# Side-chain swaps in a minibinder against a Rieske domain protein

The target is a Rieske domain-containing protein from Marinifilaceae.

Target sequence: MEVIKLNRSIFQRILGKPATELPENNDFWSFTDSKITIKLSEANGLSKPDGAVRLEGKGLPNRIILVHGKKDQYQAYDNKCTHMGRRVDPVPGTETVQCCSVNCATFNQKGEVIDGPTKKPLKTHPVTLENDKLIITLN

Starting binder sequence: GMSLAEQEAFLLGVERYLRARYRRIEARYGGSSDPEDREAFVADTEENALSLRITRRALAKVRRRQ

Modelled complex:
Amino acid sequence: MEVIKLNRSIFQRILGKPATELPENNDFWSFTDSKITIKLSEANGLSKPDGAVRLEGKGLPNRIILVHGKKDQYQAYDNKCTHMGRRVDPVPGTETVQCCSVNCATFNQKGEVIDGPTKKPLKTHPVTLENDKLIITLN
Amino acid sequence: GMSLAEQEAFLLGVERYLRARYRRIEARYGGSSDPEDREAFVADTEENALSLRITRRALAKVRRRQ
Repeated sequence: MEVIKLNRSIFQRILGKPATELPENNDFWSFTDSKITIKLSEANGLSKPDGAVRLEGKGLPNRIILVHGKKDQYQAYDNKCTHMGRRVDPVPGTETVQCCSVNCATFNQKGEVIDGPTKKPLKTHPVTLENDKLIITLN
Repeated sequence: GMSLAEQEAFLLGVERYLRARYRRIEARYGGSSDPEDREAFVADTEENALSLRITRRALAKVRRRQ
């Protein structure tokens, strides 16, 4: 099966610029006791399928990317490609995340490698929905 | 659009970035005998070399137009 690549300029990939922007503010989420709690109604980047938010800082052990997948399922990944640690972006319509670099390492929703130079899977984190809040449980 | 001078300055910046990135790749994997680190070093340096070649070709094209 051919892997679909995000349409990005070669220099954006050379420089490692992710397609997913940082959120305007971080008021919609918090981190305590190894759990990230997201106020879903305030997470504008997650309002539509294929949308994503980058979660960084607040004492997180690693950068996280949270993706609104198909059938209103949500996937959380370490936002650190297993090749050289660059950020990943969702590829619309595919249920995959793809390294923003030239190598385009691509991972399925279980974090398994489906294309690219790395053989190491991308770490994923359980996501549950509770009373209009998403809870990501970190390992 | 960007002027030719602006394009040249940008590409020189990208080239400088890629040379620094190579040094970071060396620092990350330097001296390791771990087979996974050796494989990653090769892959990373090959990607960096490809990126540098693309950048230098673009730079040469800009300079020929000046």

All structures and binding outcomes here are computed predictions, and none has been measured.

## Step 1: E47W

Q: What happens when E47, in the binder's second helix, becomes tryptophan?

A: The modelled interaction gets far weaker. E47 hydrogen-bonds to target S101, N103 and the backbone of V102, and also rests against V102. With tryptophan, the binder cannot be placed reliably, probably because a bulky ring cannot reproduce those bonds. The starting design remains the parent sequence.

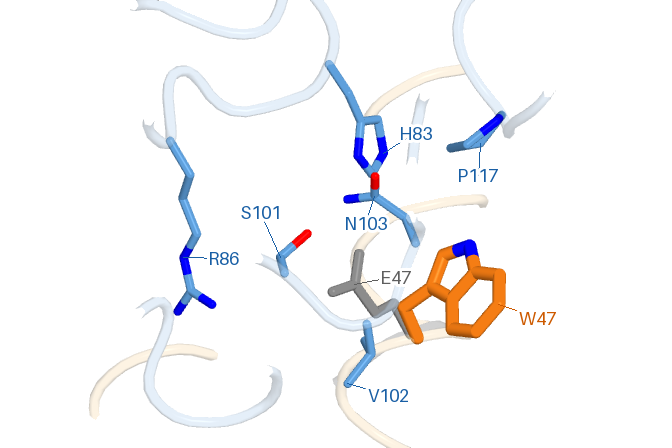
E47W with target H83, R86, S101, V102, N103 and P117, showing the old side chain in gray, the new in orange and target residues in blue. Each close-up shows one of several predicted models, with close polar atoms joined by dashes; the discussion ignores those that don't recur across predictions.

## Step 2: E47A

Q: How does a small alanine fare at the same position?

A: It also leaves the modelled interaction much weaker, so E47 stays. Alanine's side chain cannot hydrogen-bond to the target's S101–N103 loop, and no dependable binding arrangement emerges. Excess bulk alone therefore seems unable to explain this position's sensitivity.

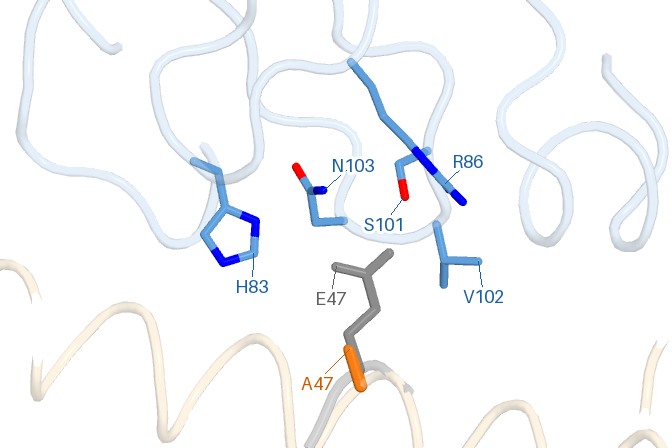
E47A laid onto the parent's pose, with target H83, R86, S101, V102 and N103.

## Step 3: E47Q

Q: What about glutamine, the neutral counterpart of glutamate?

A: Again the modelled interaction weakens sharply, and the swap is dropped. Glutamine has nearly the same shape, yet the binder's placement becomes uncertain. The target's S101–N103 loop, with positive R86 nearby, may need the carboxylate's negative charge or its hydrogen-bond acceptors.

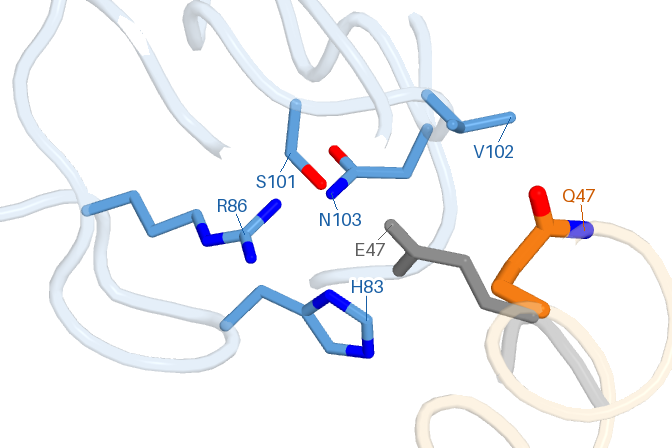
E47Q laid onto the parent's pose, with target H83, R86, S101, V102 and N103.

## Step 4: L18A

Q: What follows from shortening L18, in the binder's first helix, to alanine?

A: The result is a far weaker modelled interaction, and leucine is retained. L18 lies against I14 in a target helix, while the alanine variant has no trustworthy docked position. A methyl group is probably too short to maintain this hydrophobic contact.

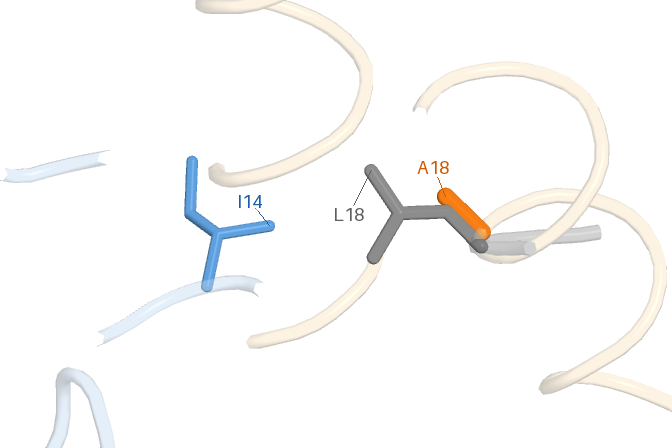
L18A laid onto the parent's pose, with target I14.

## Step 5: S51P

Q: How does the binder respond to proline in place of S51, in its second helix?

A: Its modelled interaction gets much weaker, so serine stays. S51 also sits against target I14, and with proline the complex is no longer well defined. Proline lacks the backbone hydrogen that helices rely on, so it may distort the helix carrying binder E47.

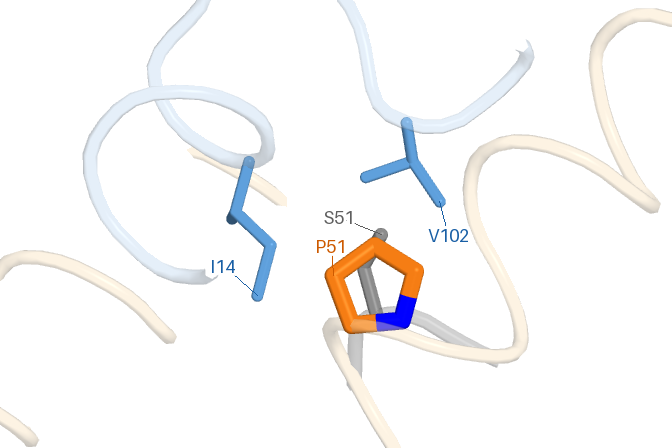
S51P laid onto the parent's pose, with target I14 and V102.

## Step 6: L11V

Q: What does valine do in place of L11, in the binder's first helix?

A: The modelled interaction gets stronger, and L11V enters the parent sequence. Leucine presses against the aromatic ring of target F11, whereas the shorter valine only grazes it. The contacts do not explain the gain.

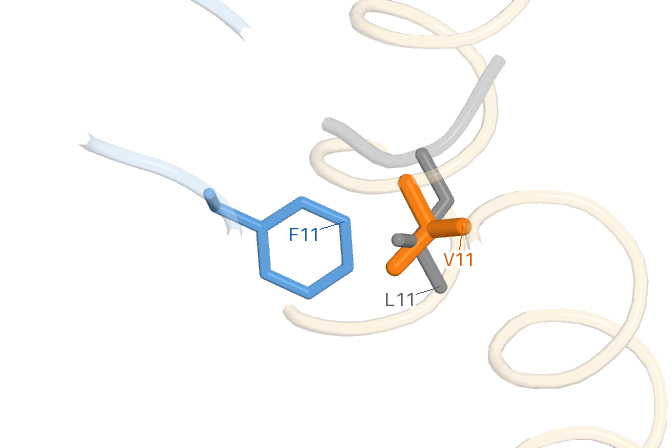
L11V with target F11.

## Step 7: E39D

Q: What is the effect of trading E39, in the binder's second helix, for aspartate?

A: The modelled interaction stays about the same, and the parent sequence keeps E39. The swap shortens the side chain while preserving its charge, and neither residue makes a consistent contact with the target here.

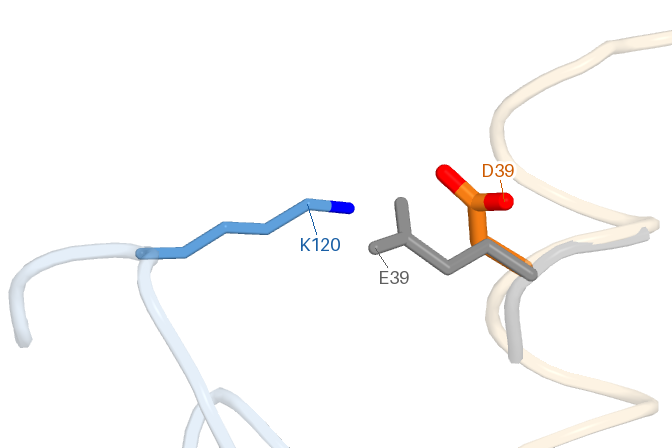
E39D with target K120.

## Step 8: A43S/L50I

Q: How do A43S and L50I, both in the binder's second helix, fare together?

A: They leave the modelled interaction essentially unchanged, and neither is adopted. A43 leans on target H83, and serine's hydroxyl turns that contact into a hydrogen bond. L50 just brushes target V102, while isoleucine makes no lasting contact. This pair cannot show whether each swap is neutral or their effects cancel.

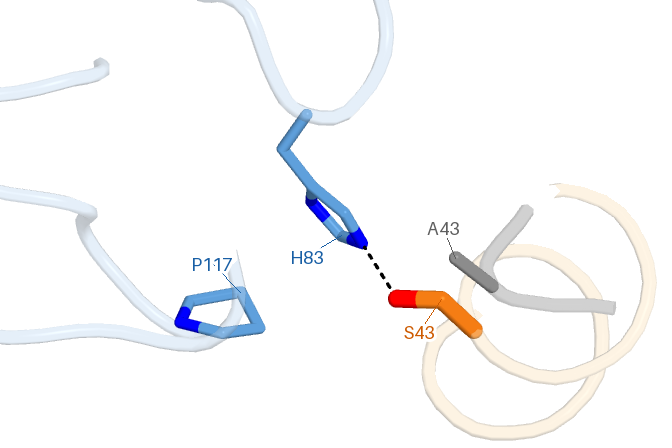
A43S with target H83 and P117.

## Step 9: R21D

Q: What happens when positive R21, in the binder's first helix, becomes negative aspartate?

A: The modelled interaction becomes far weaker, so R21 remains. Arginine lies against target M84 and close to the like charge of target R86. Reversing the charge might seem attractive, but the variant cannot be docked with any certainty. Arginine's long hydrocarbon stem may contribute more than the repulsion costs.

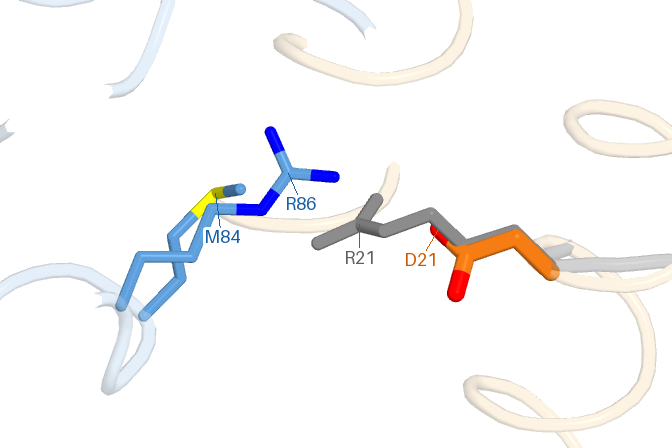
R21D laid onto the parent's pose, with target M84 and R86.

## Step 10: D44Q

Q: How does glutamine compare with D44 in the binder's second helix?

A: It gives a stronger modelled interaction, and the parent sequence now carries L11V/D44Q. Both residues contact target M84, but a longer, uncharged side chain may suit that hydrophobic neighbour better. Elsewhere, binder E47 gains a salt bridge to target R86, while binder E36 loses its bridge to target K120, so the effect may not be purely local.

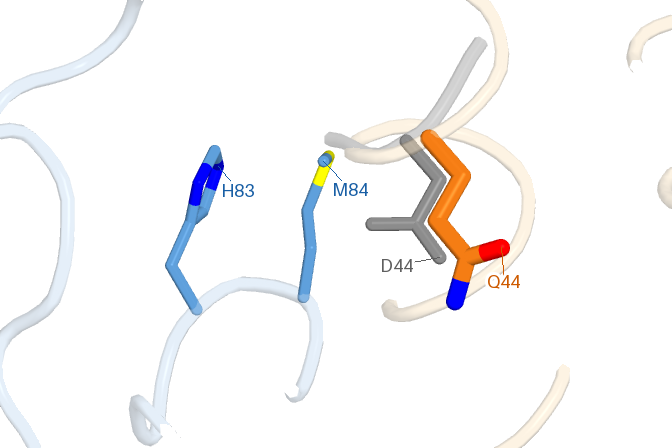
D44Q with target H83 and M84.

## Step 11: A43S

Q: What does A43S do by itself in this parent sequence?

A: The modelled interaction holds roughly level, and the swap is set aside. Packing against target H83 again gives way to a hydrogen bond. Binder R21 now contacts target M84, binder E36 pairs with target K120, and binder Q44 hydrogen-bonds to the target's H83 backbone. However, binder E47 loses its contact with target M84 and its bridge to R86, which may offset those gains.

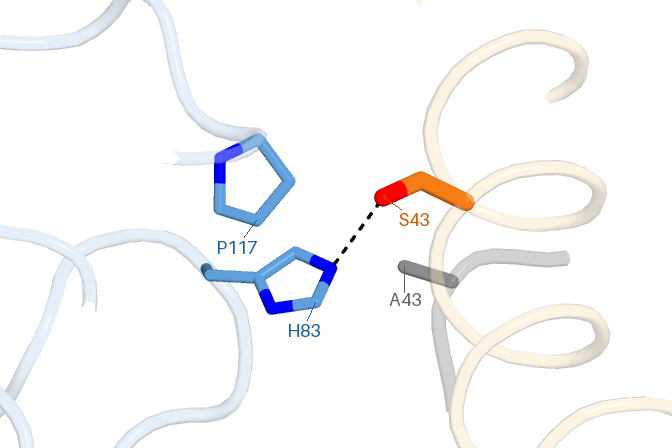
A43S with target H83 and P117.

## Step 12: R21Q/F41Y

Q: What comes of combining R21Q in the binder's first helix with F41Y in its second?

A: The modelled interaction gets weaker, and both swaps are discarded. Glutamine removes the like charge near target R86 but only skims that residue. Neither phenylalanine nor tyrosine at binder position 41 consistently reaches the target. Losing arginine is a plausible cause, given R21D, but the two swaps cannot be separated here.

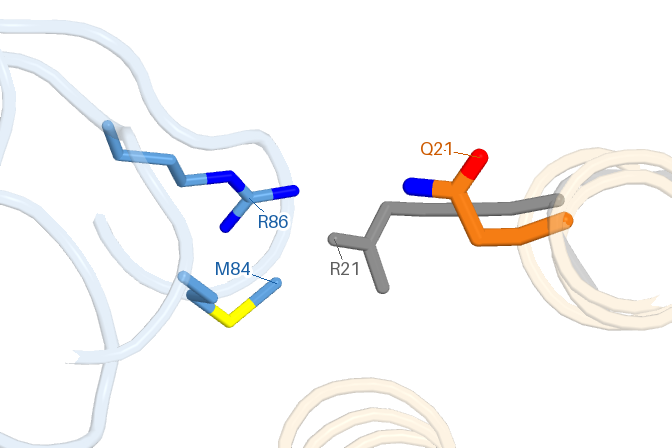
R21Q with target M84 and R86.

## Step 13: E39R

Q: How does arginine fare in place of the binder's E39?

A: A much weaker modelled interaction results, so E39 stays. In the current parent sequence, E39 forms a salt bridge with target K120. Arginine finds no stable partner and may be repelled by that lysine. Binder E36 picks up the K120 bridge, but binder E47 loses its bridge to target R86 and its hydrogen bond to S101, which could explain the size of the drop.

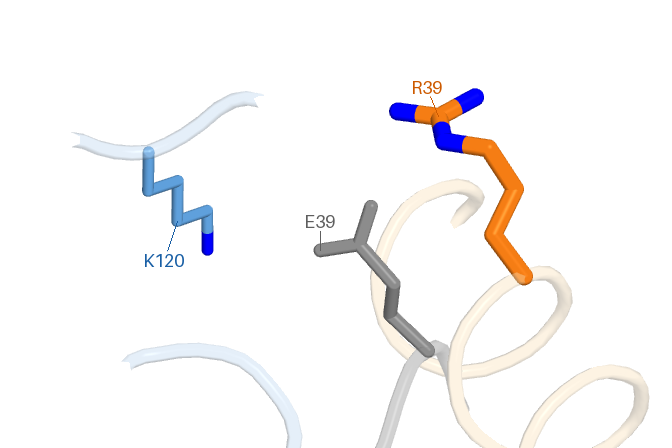
E39R with target K120.

## Step 14: V11H/A43S

Q: What happens when V11H, in the binder's first helix, accompanies A43S?

A: Together they make the modelled interaction stronger, and both join the parent sequence. Histidine's ring settles against target F11, which valine hardly reaches, while S43 both touches and hydrogen-bonds to target H83.

Elsewhere, binder F10 gains contact with target L15, binder R21 meets target M84, and binder E36 bridges to target K120. Binder V14 loses contact with target F11, and binder E47 loses its bridge to target R86. Since A43S alone changes little in the same parent, histidine probably matters, either by itself or in cooperation with serine.

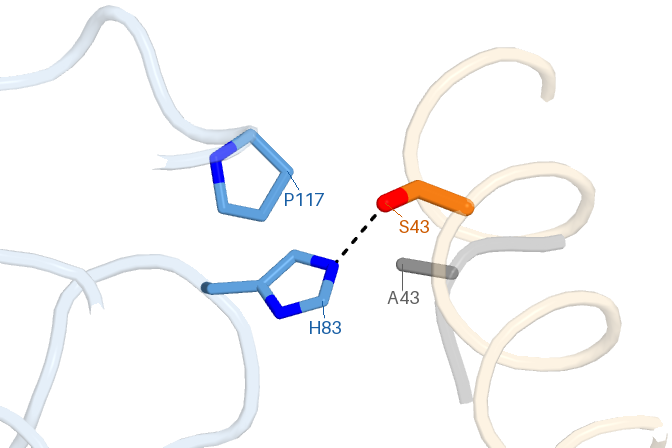
A43S with target H83 and P117.

## Step 15: S33A

Q: What is the effect of replacing S33, in the binder's loop, with alanine?

A: There is no appreciable change in the modelled interaction, and S33 is kept. Neither residue engages the target consistently, so the hydroxyl appears to matter little to the interface.

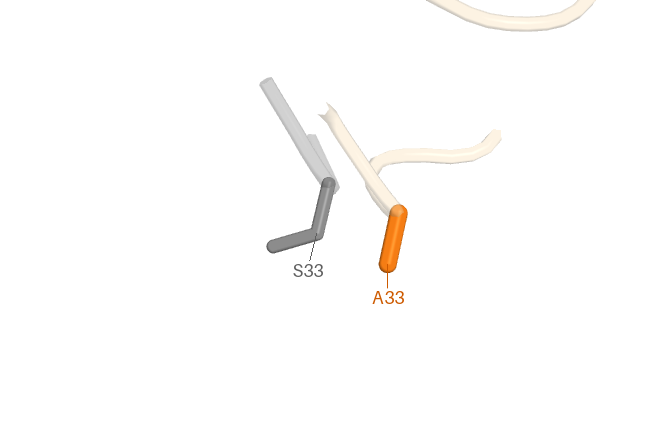
S33A, with no target residue close enough to draw.

## Step 16: E36R

Q: What does arginine do in place of E36, in the binder's second helix?

A: It makes the modelled interaction weaker, and the parent sequence stands. E36 forms a salt bridge with target K120, whereas arginine holds no persistent contact and the binder sits differently on the target. Losing the attraction to that lysine is a likely contributor.

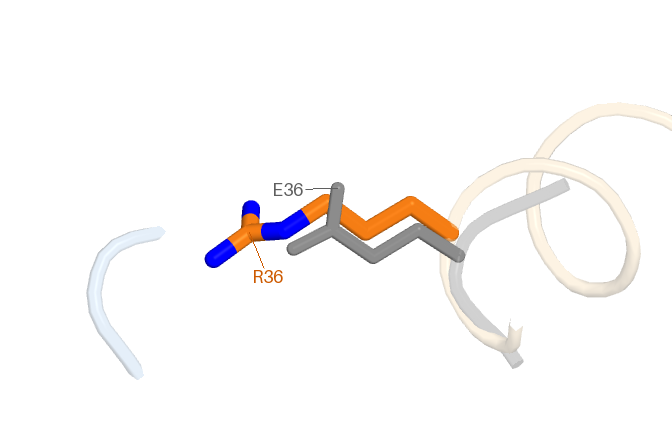
E36R with the old binder laid onto the new pose and no target residue close enough to draw.

## The resulting design: L11H/A43S/D44Q

The best design overall comes from step 14. Its modelled interaction is far stronger than the starting design's, and its interface is predicted with confidence.

Final binder sequence: GMSLAEQEAFHLGVERYLRARYRRIEARYGGSSDPEDREAFVSQTEENALSLRITRRALAKVRRRQ

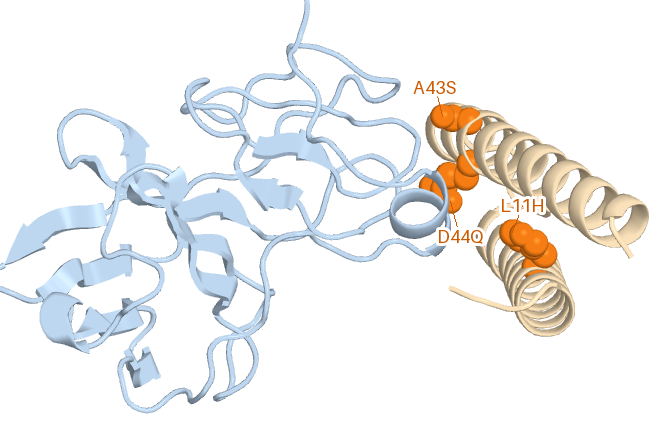
The whole final complex, with the target in pale blue, the binder in pale orange and side chains that differ from the start as orange spheres.

## What this target wants from a binder

The predictions favor a binder that covers the target's hydrophobic helical patch of I10, F11, I14 and L15. Binder F10, H11, V14, Y17, L18, S51, I54 and A58 do this, largely through nonpolar or aromatic side chains. Position 18 appears to need leucine's reach, while histidine is favored at 11 in combination with S43.

Along the target's loops, the predictions favor specific polar partners. Binder position 47 needs glutamate for target S101 and N103, and binder Y17 offers a hydrogen bond to target R86. Neutral Q44 and small S43 suit the target's H83–M84 stretch, and long R21 is favored despite neighbouring target R86. Acidic residues at binder positions 36 and 39 complement target K120.

The predictions argue against replacing binder E47, even with glutamine, shortening L18 to alanine, or introducing proline at 51, aspartate at 21, or arginine at 36 or 39.